User: The target is a bacterial BON domain-containing protein.

Target sequence: MAADVEVRRMVLREIGKRHIDTSRLDVQVFHGVVYLRGTVSGMRGHDVDLKAEMEIIRRVLRQRPGVRDVVIDLIFR

Starting nanobody, numbered sequentially along its chain: QLQLVESGGGLVQAGGSMRLSCAASRNDGILVIGWHRQAPGKQRELVAKIVGDEILVADSVKGRFTISRDNTKNTVYLQMNSLKVEDTAVYYCAALDLRDQGWYWGQGTQVTVSS

Folding the sequences together gives this model.
Amino acid sequence: MAADVEVRRMVLREIGKRHIDTSRLDVQVFHGVVYLRGTVSGMRGHDVDLKAEMEIIRRVLRQRPGVRDVVIDLIFR
Amino acid sequence: QLQLVESGGGLVQAGGSMRLSCAASRNDGILVIGWHRQAPGKQRELVAKIVGDEILVADSVKGRFTISRDNTKNTVYLQMNSLKVEDTAVYYCAALDLRDQGWYWGQGTQVTVSS
């Protein structure tokens, strides 16, 4: 749906701004529910708790227009 | 479809400098563009990226590597200074294209740092 396409673009932009490698991240949006799947990894030399970072991202995304829920199903490398 | 072409790699002595270039077939609709590298026997790792107006550089190369963009040439550069043998890798340009929301990769350029 057009609204879900706009939500997906927003999600990709928000996650892309983080100090994480998102090149293997898969984002799908269905009826306002955001599914984050695939693999995320940290940038070398950053001691980043990837799980905690993604929880922060989930909270930020939940507040955005068109987002009903965020489902995280990721491999952290 | 977005095309990325790297250039500028080669052989360099430790302590030396090298600049890599990534020519993109366009610069509009690109959310993320940057550089990854893969050393022999290692996992590919993100080195530096540009996301909108923000620049992000891995701590392992911070202070030595600088990423920049020339929008008039649709080109992104990686300036590598104070090169170490550990920087030896194939360097890939990669971009997230907002139009089809897919990742595009160049073919890579070899950087070899000799002691």

Advisor: All structures and binding effects described here come from a prediction model, not from laboratory measurement.

User: The first candidate is V57Y in CDR2, where the binder's valine only grazes target M43 and H46. What happens?

Advisor: Predicted affinity is higher, and this becomes the current lead. Y57 brushes target H19, M43 and H46, while binder S60 loses its packing against target R44. Such light contacts do not explain the gain.

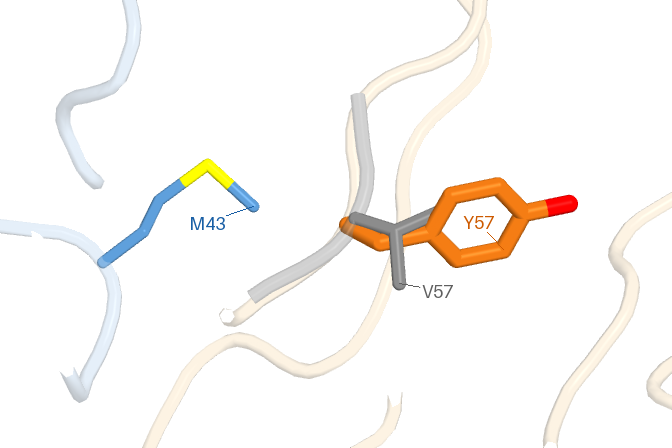
V57Y near target M43, with the old side chain in gray, the new one in orange and the target in blue. Only one of the repeated predictions is pictured each time, with dashes for its possible hydrogen bonds; the discussion ignores those that don't recur across predictions.

User: Binder K49, in CDR2, hydrogen-bonds to the backbone of target G16, R18 and I20. What does K49Q do?

Advisor: The candidate is predicted to bind far more weakly than the current lead, and it has no reliable placement on the target. Lysine's charged tip probably suits the backbone carbonyls exposed where the target helix ends, an arrangement that neutral glutamine would struggle to reproduce.

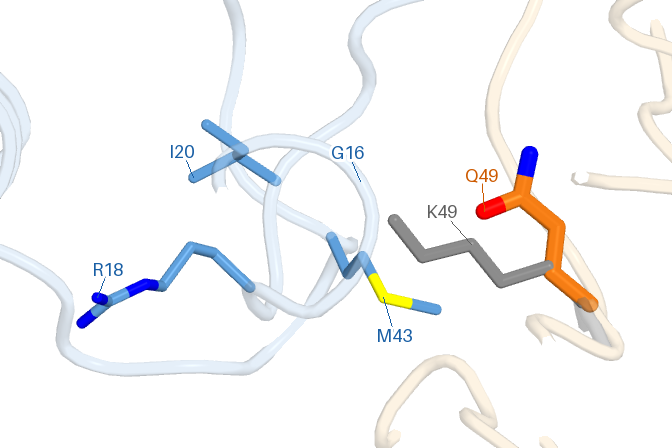
K49Q overlaid on the earlier pose, with target G16, R18, I20 and M43.

User: How about L56I? This CDR2 leucine rests against target H19 and M43.

Advisor: The edit is predicted to be neutral and is not kept. I56 retains both contacts and adds target K17, which binder E54 now touches too. Isoleucine matches leucine in size and hydrophobicity, so it probably does much the same job.

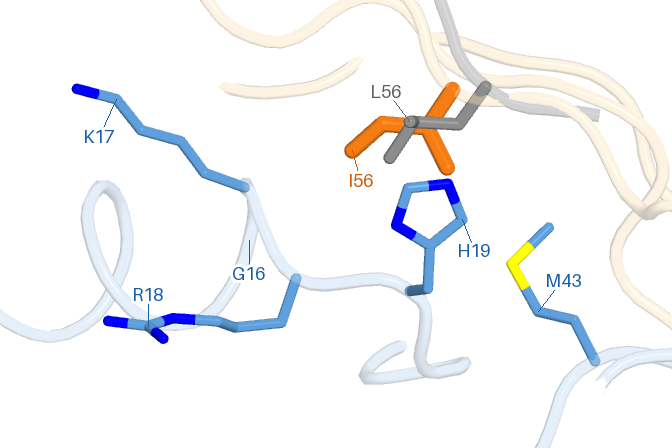
L56I with target G16, K17, R18, H19 and M43.

User: K49N puts a shorter amide in place of the lysine that bonds to the backbone of target G16, R18 and I20. How does it fare?

Advisor: Predicted affinity is much lower, so K49 stays. No dependable binding pose emerges. Asparagine lacks both the charge and the reach that this stretch of target backbone seems to require.

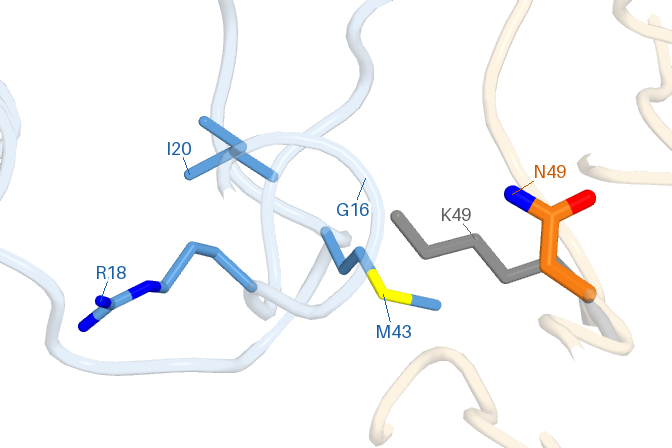
K49N overlaid on the earlier pose, beside target G16, R18, I20 and M43.

User: What if the leucine lying on target H19 and M43 becomes aromatic, with L56F?

Advisor: This candidate is predicted to bind more tightly, and the current lead now carries L56F+V57Y. F56 packs against target K17, H19 and M43, although binder W103 loses a hydrogen bond to the backbone of target T22. Isoleucine reaches the same residues without a gain, so the broad, flat ring may simply cover them better.

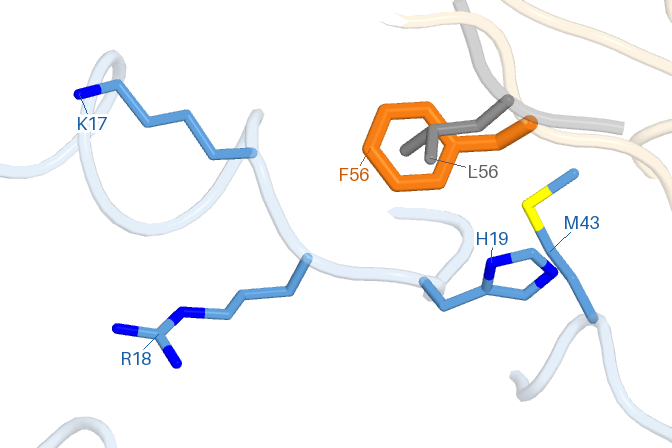
L56F with target K17, R18, H19 and M43.

User: Next is L96F+Q101R in CDR3. L96 contacts target L12. Q101 hydrogen-bonds to target R8 and the V5 backbone, and lies against R8, R9 and L12. What is the result?

Advisor: The pair is computed to be strongly unfavorable and is dropped. The binder's position becomes uncertain. Arginine would bring positive charge next to target R8 and R9, and phenylalanine might crowd L12, but neither edit can be blamed individually.

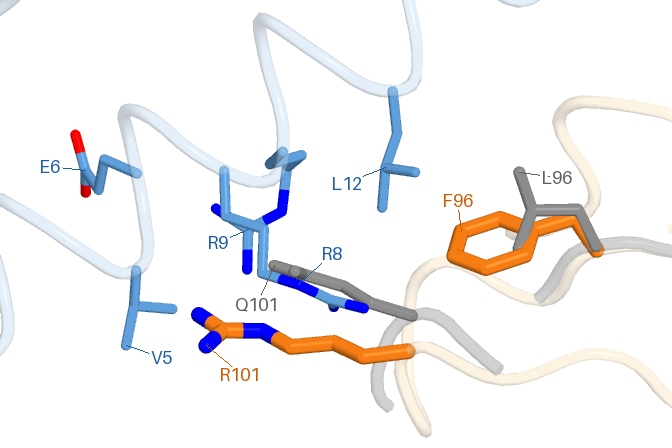
L96F+Q101R overlaid on the earlier pose, with target V5, E6, R8, R9 and L12.

User: And V51N+Q101W? V51 in CDR2 sits against target G16 and K17, while Q101 engages target V5, R8, R9 and L12.

Advisor: Predicted affinity is far lower, and neither edit is kept. There is no trustworthy pose from which to read contacts. Asparagine makes a nonpolar contact polar, and bulky tryptophan is unlikely to reproduce glutamine's hydrogen bonds. Either or both could be responsible.

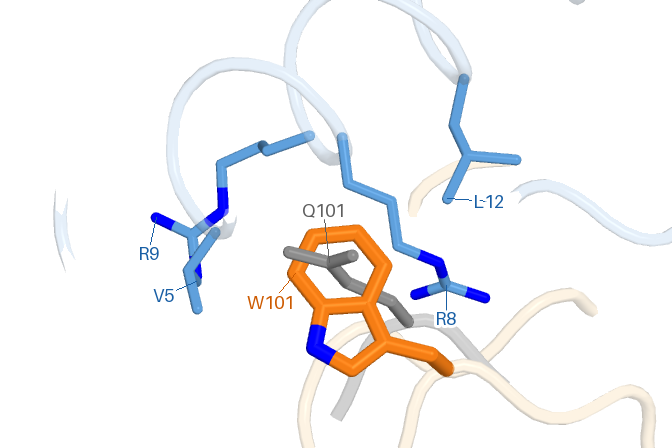
Q101W with target V5, R8, R9 and L12.

User: L31 in CDR1 packs against target L12 and R13, and A58 in CDR2 just reaches target M43. What about L31R+A58V?

Advisor: Together they are predicted to be highly deleterious, leaving the current lead unchanged. The complex cannot be modelled with confidence. Arginine may be a poor neighbor for hydrophobic L12 and positive R13 on the target, though its effect is not separated from that of A58V.

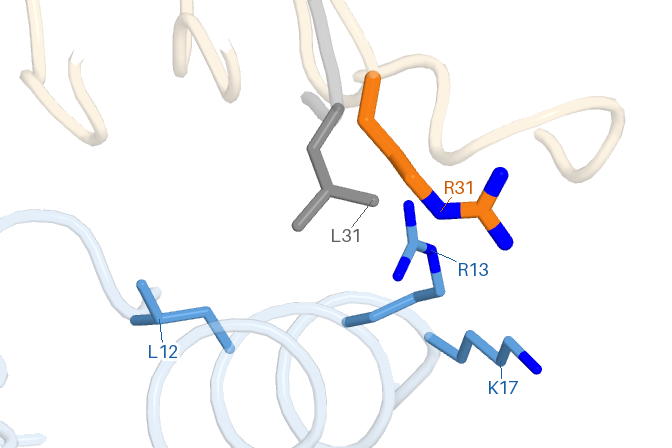
L31R overlaid on the earlier pose, with target L12, R13 and K17.

User: F56V swaps the ring on target K17, H19 and M43 for a small branched side chain. How does that compare?

Advisor: It is predicted to bind much more weakly, so F56 stays. V56 still meets target H19 and M43 but leaves K17, which binder E54 picks up. Elsewhere, binder R37 and K42 come near the like-charged target R44. Binder D59 and W103 lose packing on target R44 and T22, respectively, and the backbone of binder Q101 loses its hydrogen bond to target R8. Valine is probably too small for this patch, letting the interface shift.

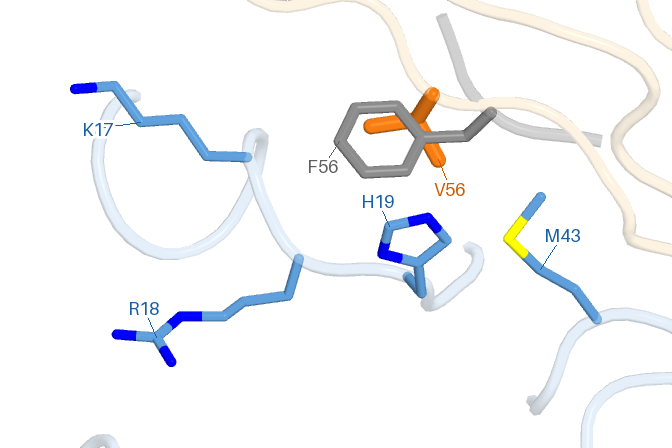
F56V with target K17, R18, H19 and M43.

User: In the current lead, the backbone of Y57 hydrogen-bonds to target H19, and A58 skims target M43. What does Y57S+A58V give?

Advisor: Much lower predicted affinity, and the pair is set aside. V58 now packs against target M43, but S57 makes no consistent contact. Tyrosine may help hold the binder's backbone in place for target H19. However, A58V appears in both this pair and L31R+A58V, so it could also be costly.

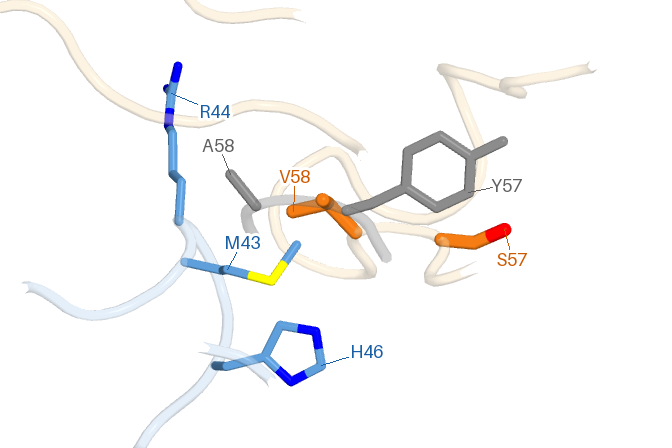
Y57S+A58V with target M43, R44 and H46.

User: W103 in CDR3 lies across target T22 and S23. What is the effect of W103S?

Advisor: It is computed to be very unfavorable, and W103 is retained. The candidate has no well-defined pose. Although target T22 and S23 are polar, their loop seems to need a broad packing surface that serine cannot supply.

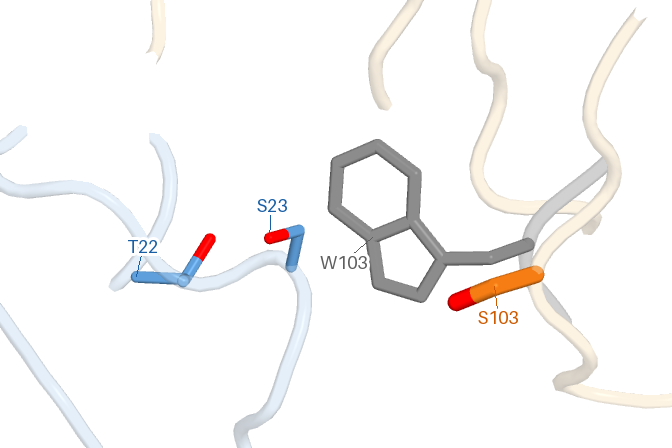
W103S with target T22 and S23.

User: F56Y adds a hydroxyl to the ring that contacts target K17, H19 and M43. What follows?

Advisor: This candidate is predicted to bind far more weakly and does not replace the current lead. Yet Y56 keeps those contacts and adds a hydrogen bond to the backbone of target K17, while binder K49 gains packing on target M43. The contacts do not account for the loss. Possibly the hydroxyl is awkward to accommodate among the present neighbors.

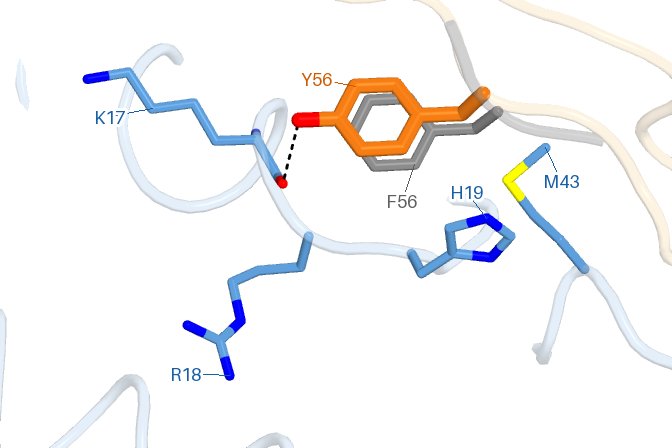
F56Y with target K17, R18, H19 and M43.

User: What about K49V, a nonpolar residue where lysine bonds to the backbone of target G16, R18 and I20?

Advisor: The edit is predicted to be severely deleterious and is discarded. No convincing pose results. Valine's side chain cannot donate hydrogen bonds, and the similar losses with glutamine and asparagine suggest that the site depends on lysine's combination of length and charge.

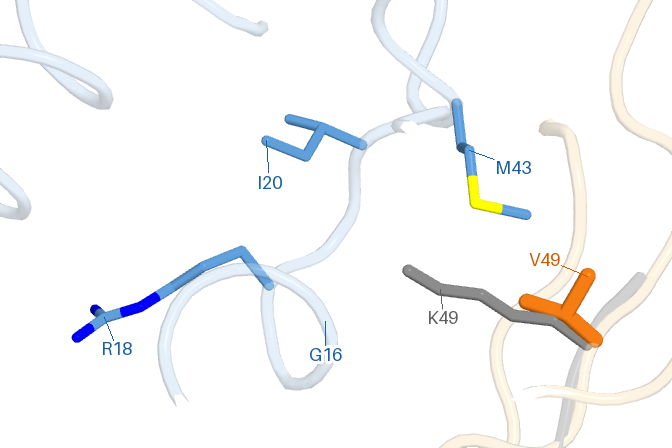
K49V overlaid on the earlier pose, near target G16, R18, I20 and M43.

User: Q101 hydrogen-bonds to target V5 and R8 and packs along R8, R9 and L12. How does Q101E do?

Advisor: Predicted affinity is about the same, so the current lead keeps Q101. E101 forms salt bridges with target R8 and R9 and still touches R8 and L12, but the earlier hydrogen bonds disappear. The new charge attraction probably just offsets what is given up.

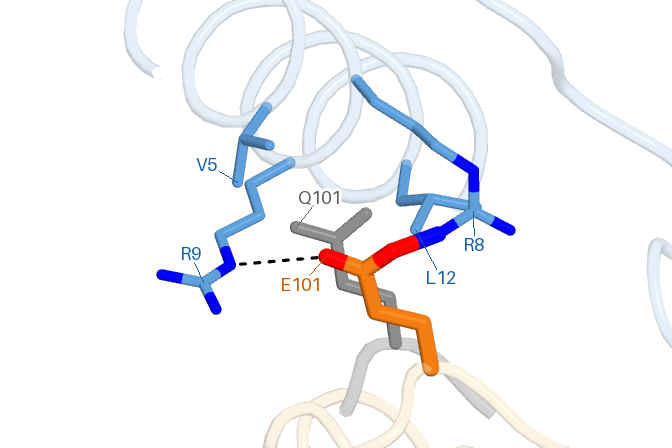
Q101E with target V5, R8, R9 and L12.

User: Consider V51Q+L98R. V51 contacts target G16 and K17, and L98 in CDR3 lightly touches target R9 and R13. What is predicted?

Advisor: The candidate is predicted to bind much more weakly, and both edits are left behind. Its placement is too uncertain to assign contacts. Glutamine may be too long or polar for the space beside target G16, and arginine may be repelled by target R9 and R13. Their contributions cannot be separated.

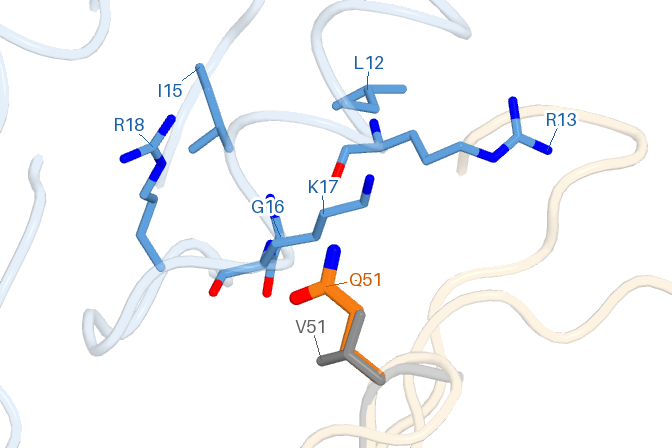
V51Q overlaid on the earlier pose, with target L12, R13, I15, G16, K17 and R18.

User: Y57D+W103L changes the tyrosine whose backbone bonds to target H19 and the tryptophan on target T22 and S23. How does it turn out?

Advisor: This combination is computed to be strongly unfavorable and is not adopted. It yields no reliable complex. Losing aromatic bulk is a plausible cause, consistent with the serine variants at both positions, but the pair does not show which edit matters more.

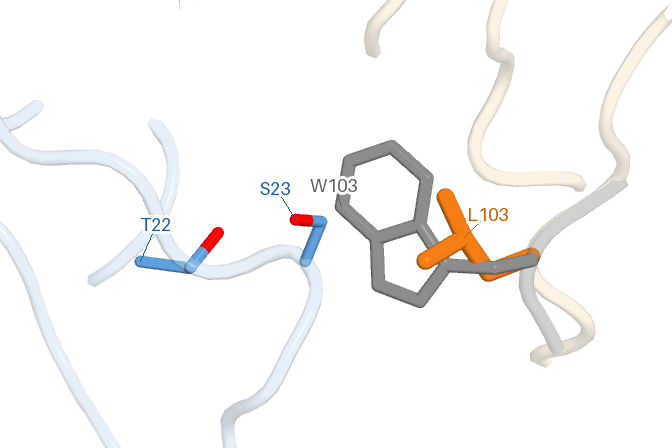
W103L overlaid on the earlier pose, with target T22 and S23.

User: What does L31F do to the CDR1 contact with target L12 and R13?

Advisor: It is predicted to be beneficial and joins L56F+V57Y in the current lead. F31 packs against target R13 and K17, giving up L12. Binder V32 now meets target G16, and binder L98 gains packing on target L12 and a backbone hydrogen bond to target R9. The ring probably rests on the hydrocarbon stems of the basic side chains and helps nearby loops settle against the helix.

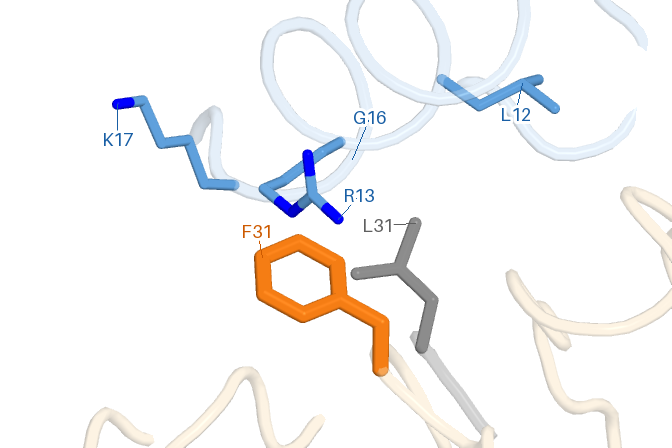
L31F with target L12, R13, G16 and K17.

User: Now V51 touches target K17, and F56 touches target H19 and M43. What happens with V51A+F56Y?

Advisor: Predicted affinity is higher, making this the current lead. A51 keeps the contact with target K17, while Y56 hydrogen-bonds to that residue's backbone and packs against target R18, H19 and M43. F56Y alone is computed to be very unfavorable in the earlier background, so context seems to matter. The smaller alanine may make room for tyrosine, but F31 is also present now, and neither new edit can take sole credit.

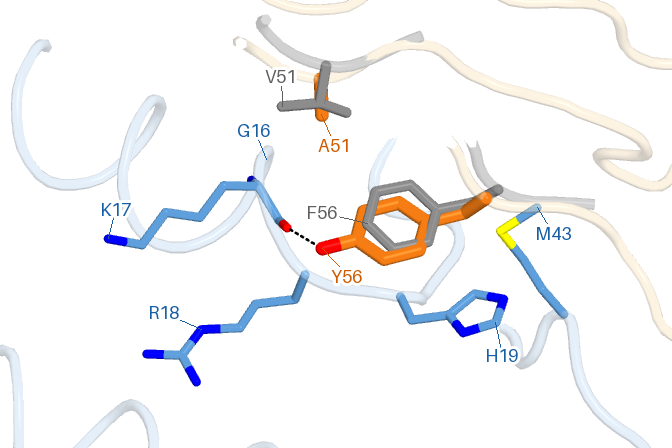
V51A+F56Y with target G16, K17, R18, H19 and M43.

User: Which design is best overall?

Advisor: It is the current lead, which differs from the start by L31F+V51A+L56Y+V57Y and is predicted to bind far more tightly, with a confidently modelled interface.

Its sequence: QLQLVESGGGLVQAGGSMRLSCAASRNDGIFVIGWHRQAPGKQRELVAKIAGDEIYYADSVKGRFTISRDNTKNTVYLQMNSLKVEDTAVYYCAALDLRDQGWYWGQGTQVTVSS

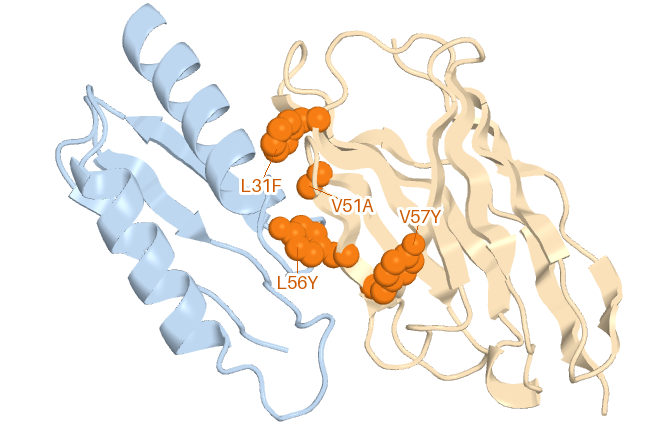
The whole final complex, with the target in pale blue, the binder in pale orange and side chains that differ from the start as orange spheres.

User: What does this target want from a binder?

Advisor: The predictions favor a lysine at binder position 49, bonding to the backbone of target G16, R18 and I20, with aromatic packing around it. That means F31 against target R13 and K17, W103 against target T22 and S23, and a ring at 56 against target H19 and M43. Phenylalanine is favored at 56 alongside binder L31 and V51, whereas tyrosine appears in an improved candidate only with F31 and A51. Tyrosine is also preferred at 57, whose backbone bonds to target H19. Position 51 seems best kept small and nonpolar, and 101 accepts glutamine or glutamate facing target R8 and R9.

The predictions argue against replacing K49 or putting small side chains at 56 or 103. Less certainly, because the evidence comes from paired edits, they also disfavor polar residues at 51, small polar residues at 57, and arginines at 31, 98 or 101, facing the target's already positive helix.